# Substitutions in a nanobody against an Arm DNA-binding domain-containing protein

The target is an Arm DNA-binding domain-containing protein from Enterobacterales.

Target sequence: MTQYRQQNNKNDGITQRNTDVLTDKKLKSLKPEGKLYKLSDRDGLYVAVSKTGVISFRYDYRFNRCRDTITFGRYSDDGITLAEARNLLLEAKKLLNSGVSPASS

Starting nanobody, numbered sequentially: QVQLQESGGGLVQAGGSLRLSCAASGITSDNYNMAWYRQTPGKQRERIAIIMQLGLTYYVDSVKGRFTISRDDAKNTMYLQMNSLIPEDTAVYYCNLRVFGDDDEDDFWGRGTQVTVSS

The predicted pose of the binder on its target:
Amino acid sequence: MTQYRQQNNKNDGITQRNTDVLTDKKLKSLKPEGKLYKLSDRDGLYVAVSKTGVISFRYDYRFNRCRDTITFGRYSDDGITLAEARNLLLEAKKLLNSGVSPASS
Amino acid sequence: QVQLQESGGGLVQAGGSLRLSCAASGITSDNYNMAWYRQTPGKQRERIAIIMQLGLTYYVDSVKGRFTISRDDAKNTMYLQMNSLIPEDTAVYYCNLRVFGDDDEDDFWGRGTQVTVSS
Repeated sequence: MTQYRQQNNKNDGITQRNTDVLTDKKLKSLKPEGKLYKLSDRDGLYVAVSKTGVISFRYDYRFNRCRDTITFGRYSDDGITLAEARNLLLEAKKLLNSGVSPASS
Repeated sequence: QVQLQESGGGLVQAGGSLRLSCAASGITSDNYNMAWYRQTPGKQRERIAIIMQLGLTYYVDSVKGRFTISRDDAKNTMYLQMNSLIPEDTAVYYCNLRVFGDDDEDDFWGRGTQVTVSS
């Protein structure tokens, strides 16, 4: 994760480097790479790009010392938007903070 | 082999309720979502409700507040409680399970169950 520096230096013109967050333009440019690969958004949200090019929004979390992954949906015409994925992440974090976990099958 | 079987469809008068069930077997992954879709003749199948891990749910506006998706983990069964039914809810309802693997995704579908809402 690339770190932002929050310095303000008067008159020196130094440009702060952005952390890589996802955009629709970036997501539309992603190509399959022969193996699943992952790209981070913010707040722990990421996308996984499958071998066939399917893009899914995911979040890895810990609950009761167990590590798990939630998939919010696909970035596709019949899927969800980047904005919707970010909203679902916020809801997931609310549930985790309240001590709720999905019932396992 | 993931297998899905819907039940609970039928004929109901407007204003009534139905509860659809989807019994799932053969699931070997813990990274999946389950959803209900419906299809009317001449239209494409639409996703109307989805349930994710953490108990997260999502509904299309046309059913929000009237339909409730839920799961019973002990029975590997997903439900759709449909209240305040209107004739526009008449459709074939399909259960969907989407598995997210390391390298690919797989969709699994039930055969569908007919819901008919009479005025």

All structures and binding effects described here are computed predictions, not measurements.

## Trial 1: F100Y

Binder F100, in CDR3, rests against target T71. For the F100Y variant, the predicted interface is better, making it the running best. The tyrosine keeps that contact and adds target S56, while binder D104 gains a hydrogen bond to target T52. A hydroxyl-bearing ring may better suit this polar strand surface.

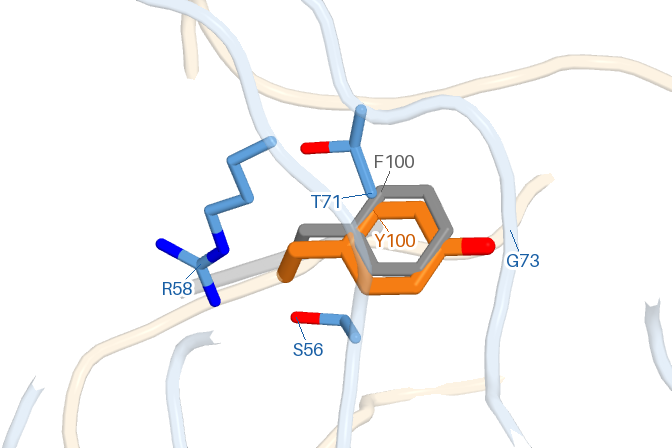
F100Y near target S56 and T71, with the old side chain gray, the new one orange and target residues blue. Each close-up shows one of several predicted models, with close polar atoms joined by dashes; only those that persist from model to model count as bonds in the text.

## Trial 2: L56Y

Binder L56, in CDR2, lies against target I70, F72, L88 and E91. L56Y is expected to weaken the complex greatly. The variant cannot be placed reliably, perhaps because this largely nonpolar patch between strand and helix cannot accommodate tyrosine.

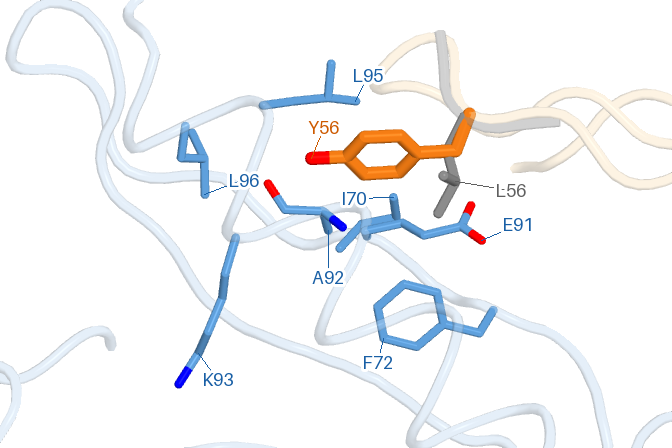
L56Y, overlaid on the earlier pose, near target I70, F72 and E91.

## Trial 3: N33D + G55D

Binder N33, in CDR1, hydrogen-bonds to the backbone of target T71, and G55, in CDR2, grazes target P102. N33D + G55D probably leaves the binder less tightly bound, as modelled. The hydrogen bond from position 33 disappears, neither aspartate makes substantial contact, and CDR2 packing thins. Their separate effects are unresolved.

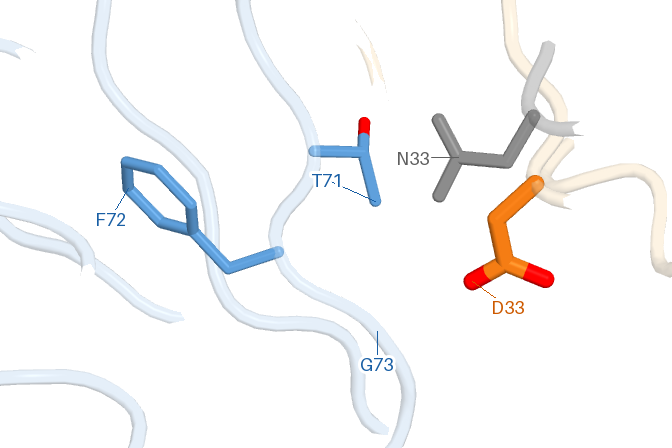
N33D beside target T71, F72 and G73.

## Trial 4: Y58K

Binder Y58, in CDR2, hydrogen-bonds to target E84. Y58K reads as a loss for predicted binding. The lysine forms a salt bridge with that glutamate and reaches target G79 and I80, but the pose shifts. Binder N33 loses its hydrogen bond and binder M52 leaves target I70 and F72, which may outweigh the new contacts.

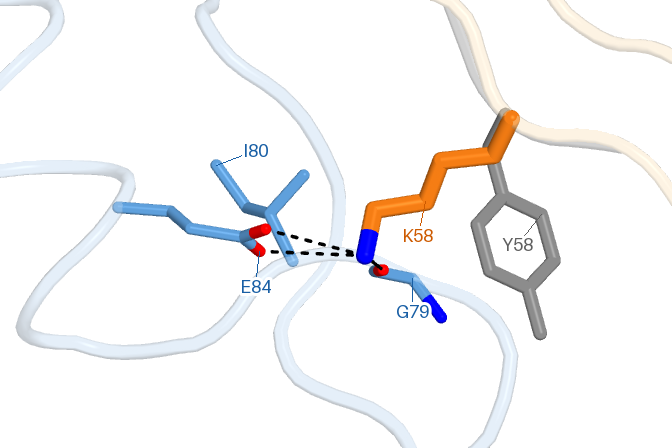
Y58K near target G79, I80 and E84, with the old binder overlaid on the new pose.

## Trial 5: Q53K + D104G

Binder Q53, in CDR2, touches target I70, while D104, in CDR3, hydrogen-bonds to target S50 and T52. In the Q53K + D104G variant, predicted binding is far stronger than in the running best, and both substitutions are carried forward.

The lysine adds a salt bridge to target D68 and a hydrogen bond to the backbone of target T69. The glycine makes little contact, but binder D102 and D103 now form backbone hydrogen bonds with target K51 and T52, respectively. Charge pairing and a more pliable loop could both contribute.

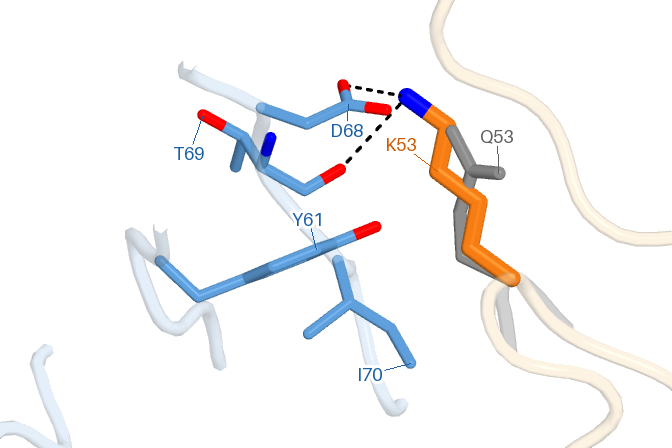
Q53K beside target D68, T69 and I70.

## Trial 6: L54Y

Binder L54, in CDR2, sits among target Y61, A92 and L96. For the L54Y variant, the modelled interface is far worse. The ring reaches target F63 and P102 but leaves A92, and binder L56 loses target I70. The extra bulk may disturb neighboring packing.

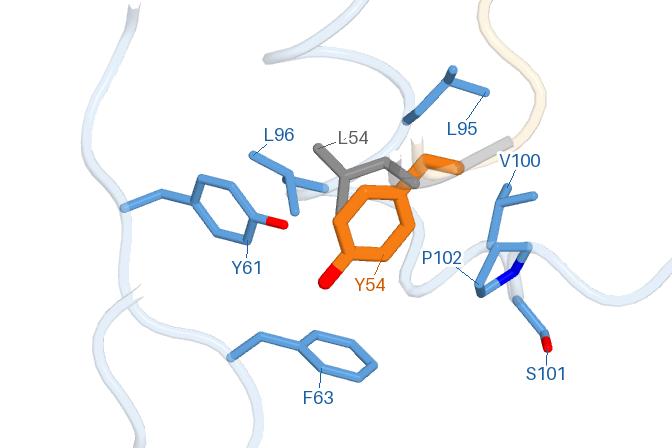
L54Y among target Y61, F63, L96 and P102.

## Trial 7: L54Y + D103E

Binder L54 contacts target Y61, A92 and L96, and D103, in CDR3, forms a salt bridge with target K51. L54Y + D103E is expected to weaken the complex greatly. Glutamate preserves the bridge and tyrosine hydrogen-bonds to target Y61, but binder M52 and L56 both lose target I70. Given trial 6, the tyrosine could explain the decline alone.

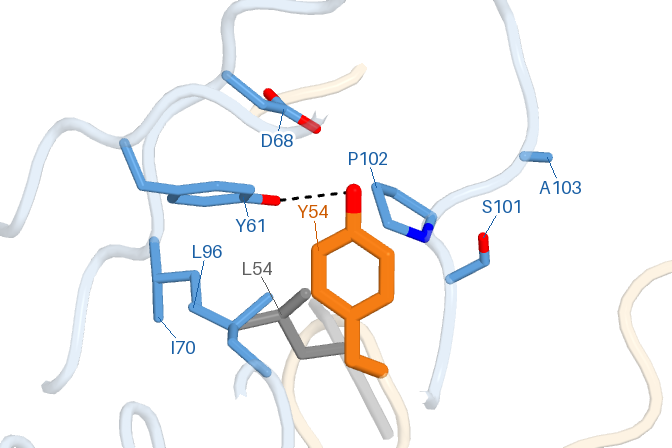
L54Y near target Y61, I70 and L96.

## Trial 8: K53H + L56Y

Binder K53 pairs with target D68, and binder L56 covers the patch around target F72 and L88. K53H + L56Y likely leaves the binder far less tightly bound, by prediction. No dependable pose emerges. L56Y alone has the same effect, so any cost of the mostly neutral histidine is unknown.

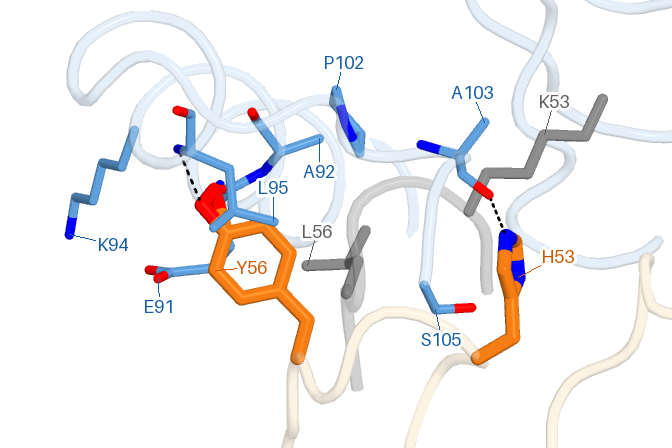
K53H and L56Y with target E91, L95 and P102.

## Trial 9: L54F

Binder L54 offers a branched aliphatic side chain to target Y61, A92 and L96. L54F amounts to a large loss for computed binding. Phenylalanine touches more of the target, adding I70, L95 and P102, but binder K53 and L56 lose some packing. Since it lacks tyrosine's hydroxyl, ring size or shape is the likelier shared problem.

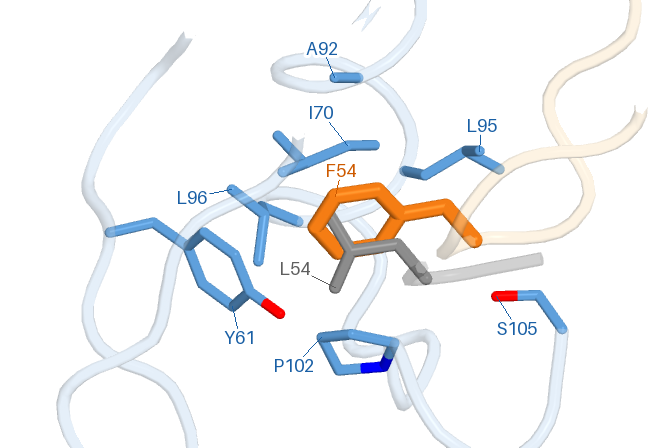
L54F among target Y61, I70, A92 and L95.

## Trial 10: E105W

Binder E105, in CDR3, touches target V54 and forms a salt bridge with target R74. In the E105W variant, predicted binding is far weaker than in the running best. Tryptophan lies against both residues without the bridge, and binder D102 and D103 lose their backbone hydrogen bonds. The charge pair may help position the loop.

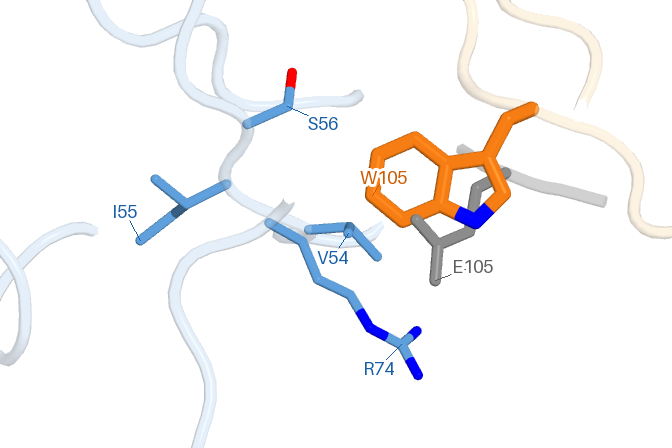
E105W beside target V54, S56 and R74.

## Trial 11: I51L

Binder I51, in CDR2, has no persistent target contact. For the I51L variant, predicted binding is about the same, and the substitution is not kept. Leucine also stays off the target, which plausibly explains the tolerance.

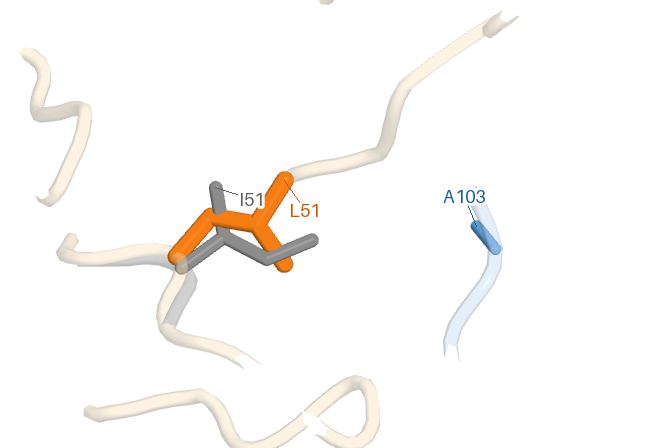
I51L with target A103.

## Trial 12: L56G + G104Y

Binder L56 contacts the patch around target F72, while binder G104 skims target S50, T52 and V54. L56G + G104Y is expected to weaken the complex severely, and its pose is uncertain. Lost nonpolar packing, crowding in CDR3 or both could be responsible.

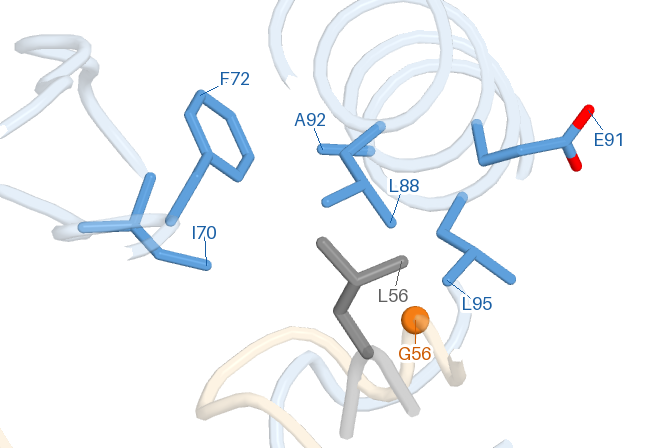
L56G near target I70, F72, L88 and L95.

## Trial 13: L54G + G104L

Binder L54 nestles against target Y61, A92 and L96, whereas binder G104 makes only glancing contact. L54G + G104L probably leaves the modelled binder far less tightly bound. No reliable arrangement is found, and removing a hydrophobic side chain cannot be separated from restricting CDR3.

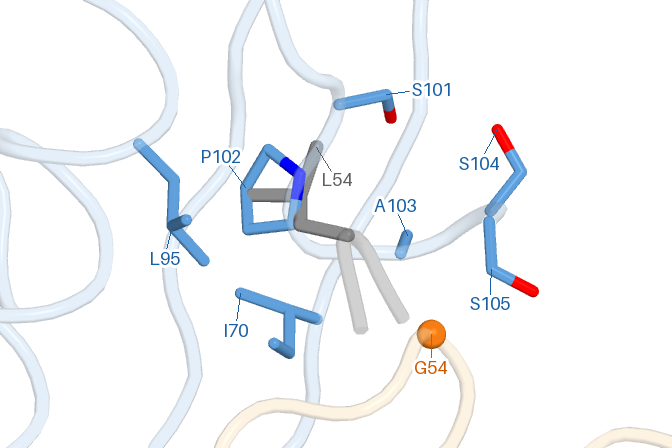
L54G near target I70, L95 and P102.

## Trial 14: R98Q

Binder R98, in CDR3, lies near the similarly charged target R74. R98Q appears essentially neutral for predicted binding and is not kept. Glutamine removes the charge and only brushes that arginine, while binder D103 loses its hydrogen bond to target T52. The repulsion may be minor, or its relief offset.

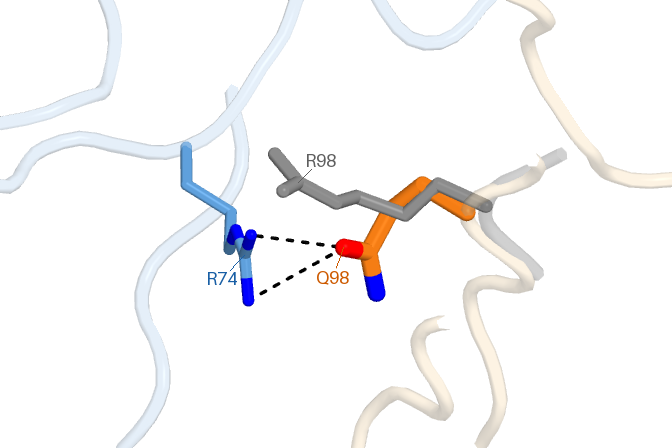
R98Q beside target R74.

## Trial 15: K53R

Binder K53 pairs with target D68 and hydrogen-bonds to the backbone of target T69. In the K53R variant, computed binding is weaker than in the running best. Arginine retains the salt bridge but not the hydrogen bond, suggesting that geometry matters alongside charge.

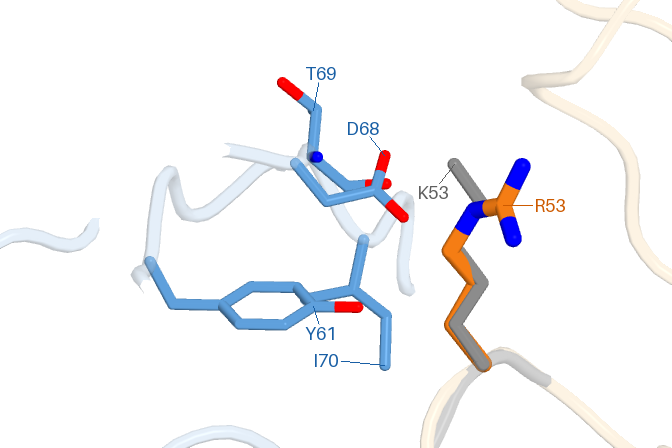
K53R beside target D68, T69 and I70.

## Trial 16: G55E

Binder G55 scarcely reaches target A103. For the G55E variant, the predicted interface is about as good, and glycine is retained. The glutamate finds no lasting partner, which may explain the lack of effect.

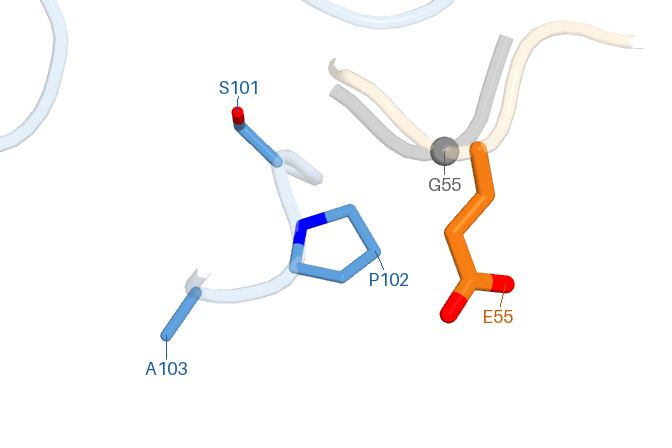
G55E near target S101, P102 and A103.

## Trial 17: Y58R

Binder Y58 hydrogen-bonds to target E84. Y58R is expected to strengthen the complex, and the variant becomes the running best. Arginine lies against L88 and forms a salt bridge with E91 on the target helix, while binder L54 gains contact with target L95. Its longer reach and flat charged group may allow a pairing that lysine does not make in trial 4, although that trial uses an earlier design.

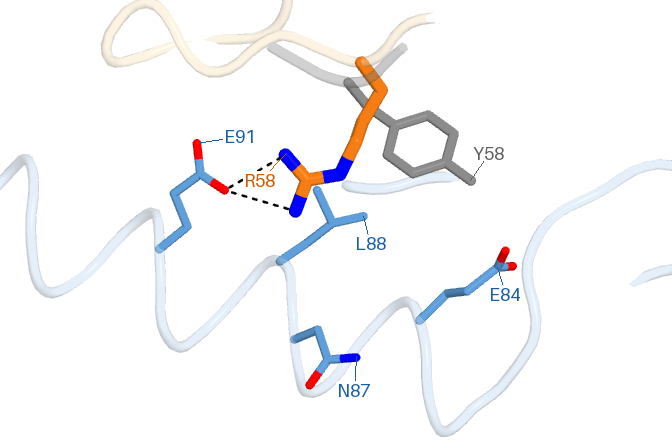
Y58R near target E84, L88 and E91.

## Trial 18: Y32P + K53R

Binder Y32, in CDR1, lightly touches target S104, and binder K53 engages target D68, T69, I70 and A103. Y32P + K53R likely leaves the binder much less tightly bound, as computed, and no trustworthy pose results. K53R is already unfavorable alone, and proline may additionally distort the backbone between the hydrogen-bonding binder residues N31 and N33.

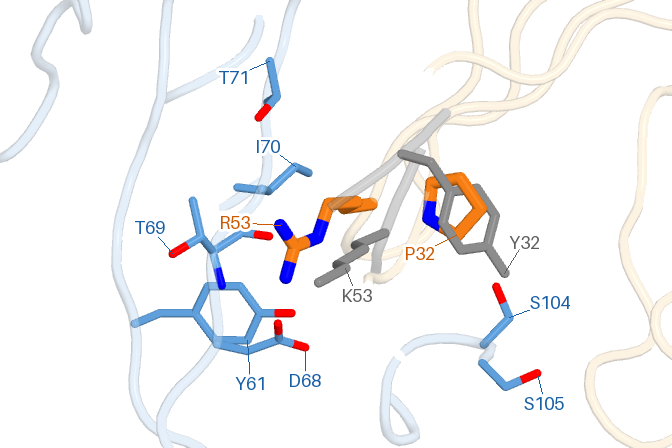
Y32P and K53R, overlaid on the earlier pose, near target D68, T69 and S104.

## Final design: Q53K + Y58R + F100Y + D104G

The overall best is the trial 17 variant, which has a confidently modelled interface and is predicted to bind far better than the starting nanobody.

Final sequence: QVQLQESGGGLVQAGGSLRLSCAASGITSDNYNMAWYRQTPGKQRERIAIIMKLGLTRYVDSVKGRFTISRDDAKNTMYLQMNSLIPEDTAVYYCNLRVYGDDGEDDFWGRGTQVTVSS

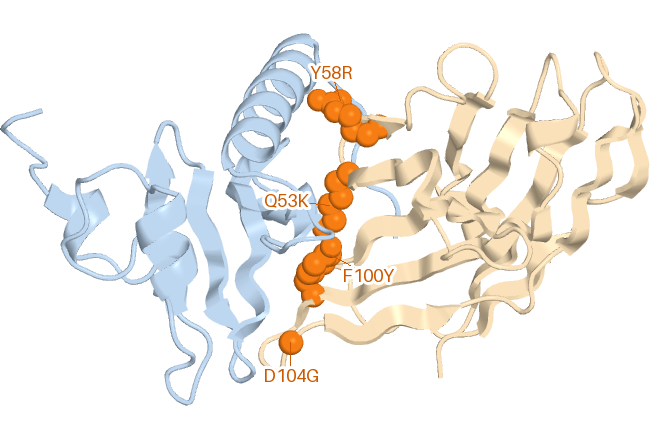
The final complex, with the target pale blue, the binder pale orange and substituted side chains as orange spheres.

## What the predictions favor

The predictions favor medium-sized aliphatic side chains in CDR2. Binder M52, L54 and L56 cover the target's nonpolar surface around I70, F72, L88, A92 and L95. Positive charges flank this core, with lysine preferred at binder position 53 for target D68 and arginine at 58 for target E91.

Along the target's strands, the favored design places binder N31, N33 and Y100 against target T71. It also keeps acidic CDR3 residues, with binder D103 paired to target K51 and binder E105 to target R74. The glycine between them is supported only in combination with Q53K.

The predictions argue against aromatic rings at binder position 54, tyrosine at 56, tryptophan at 105, and treating lysine and arginine as interchangeable. Glycine at 54 or 56, proline at 32 and aspartate at 33 are also suspect, though tested only in pairs. I51L, G55E and R98Q change little. New contacts tend not to improve predicted binding when they displace existing packing or hydrogen bonds.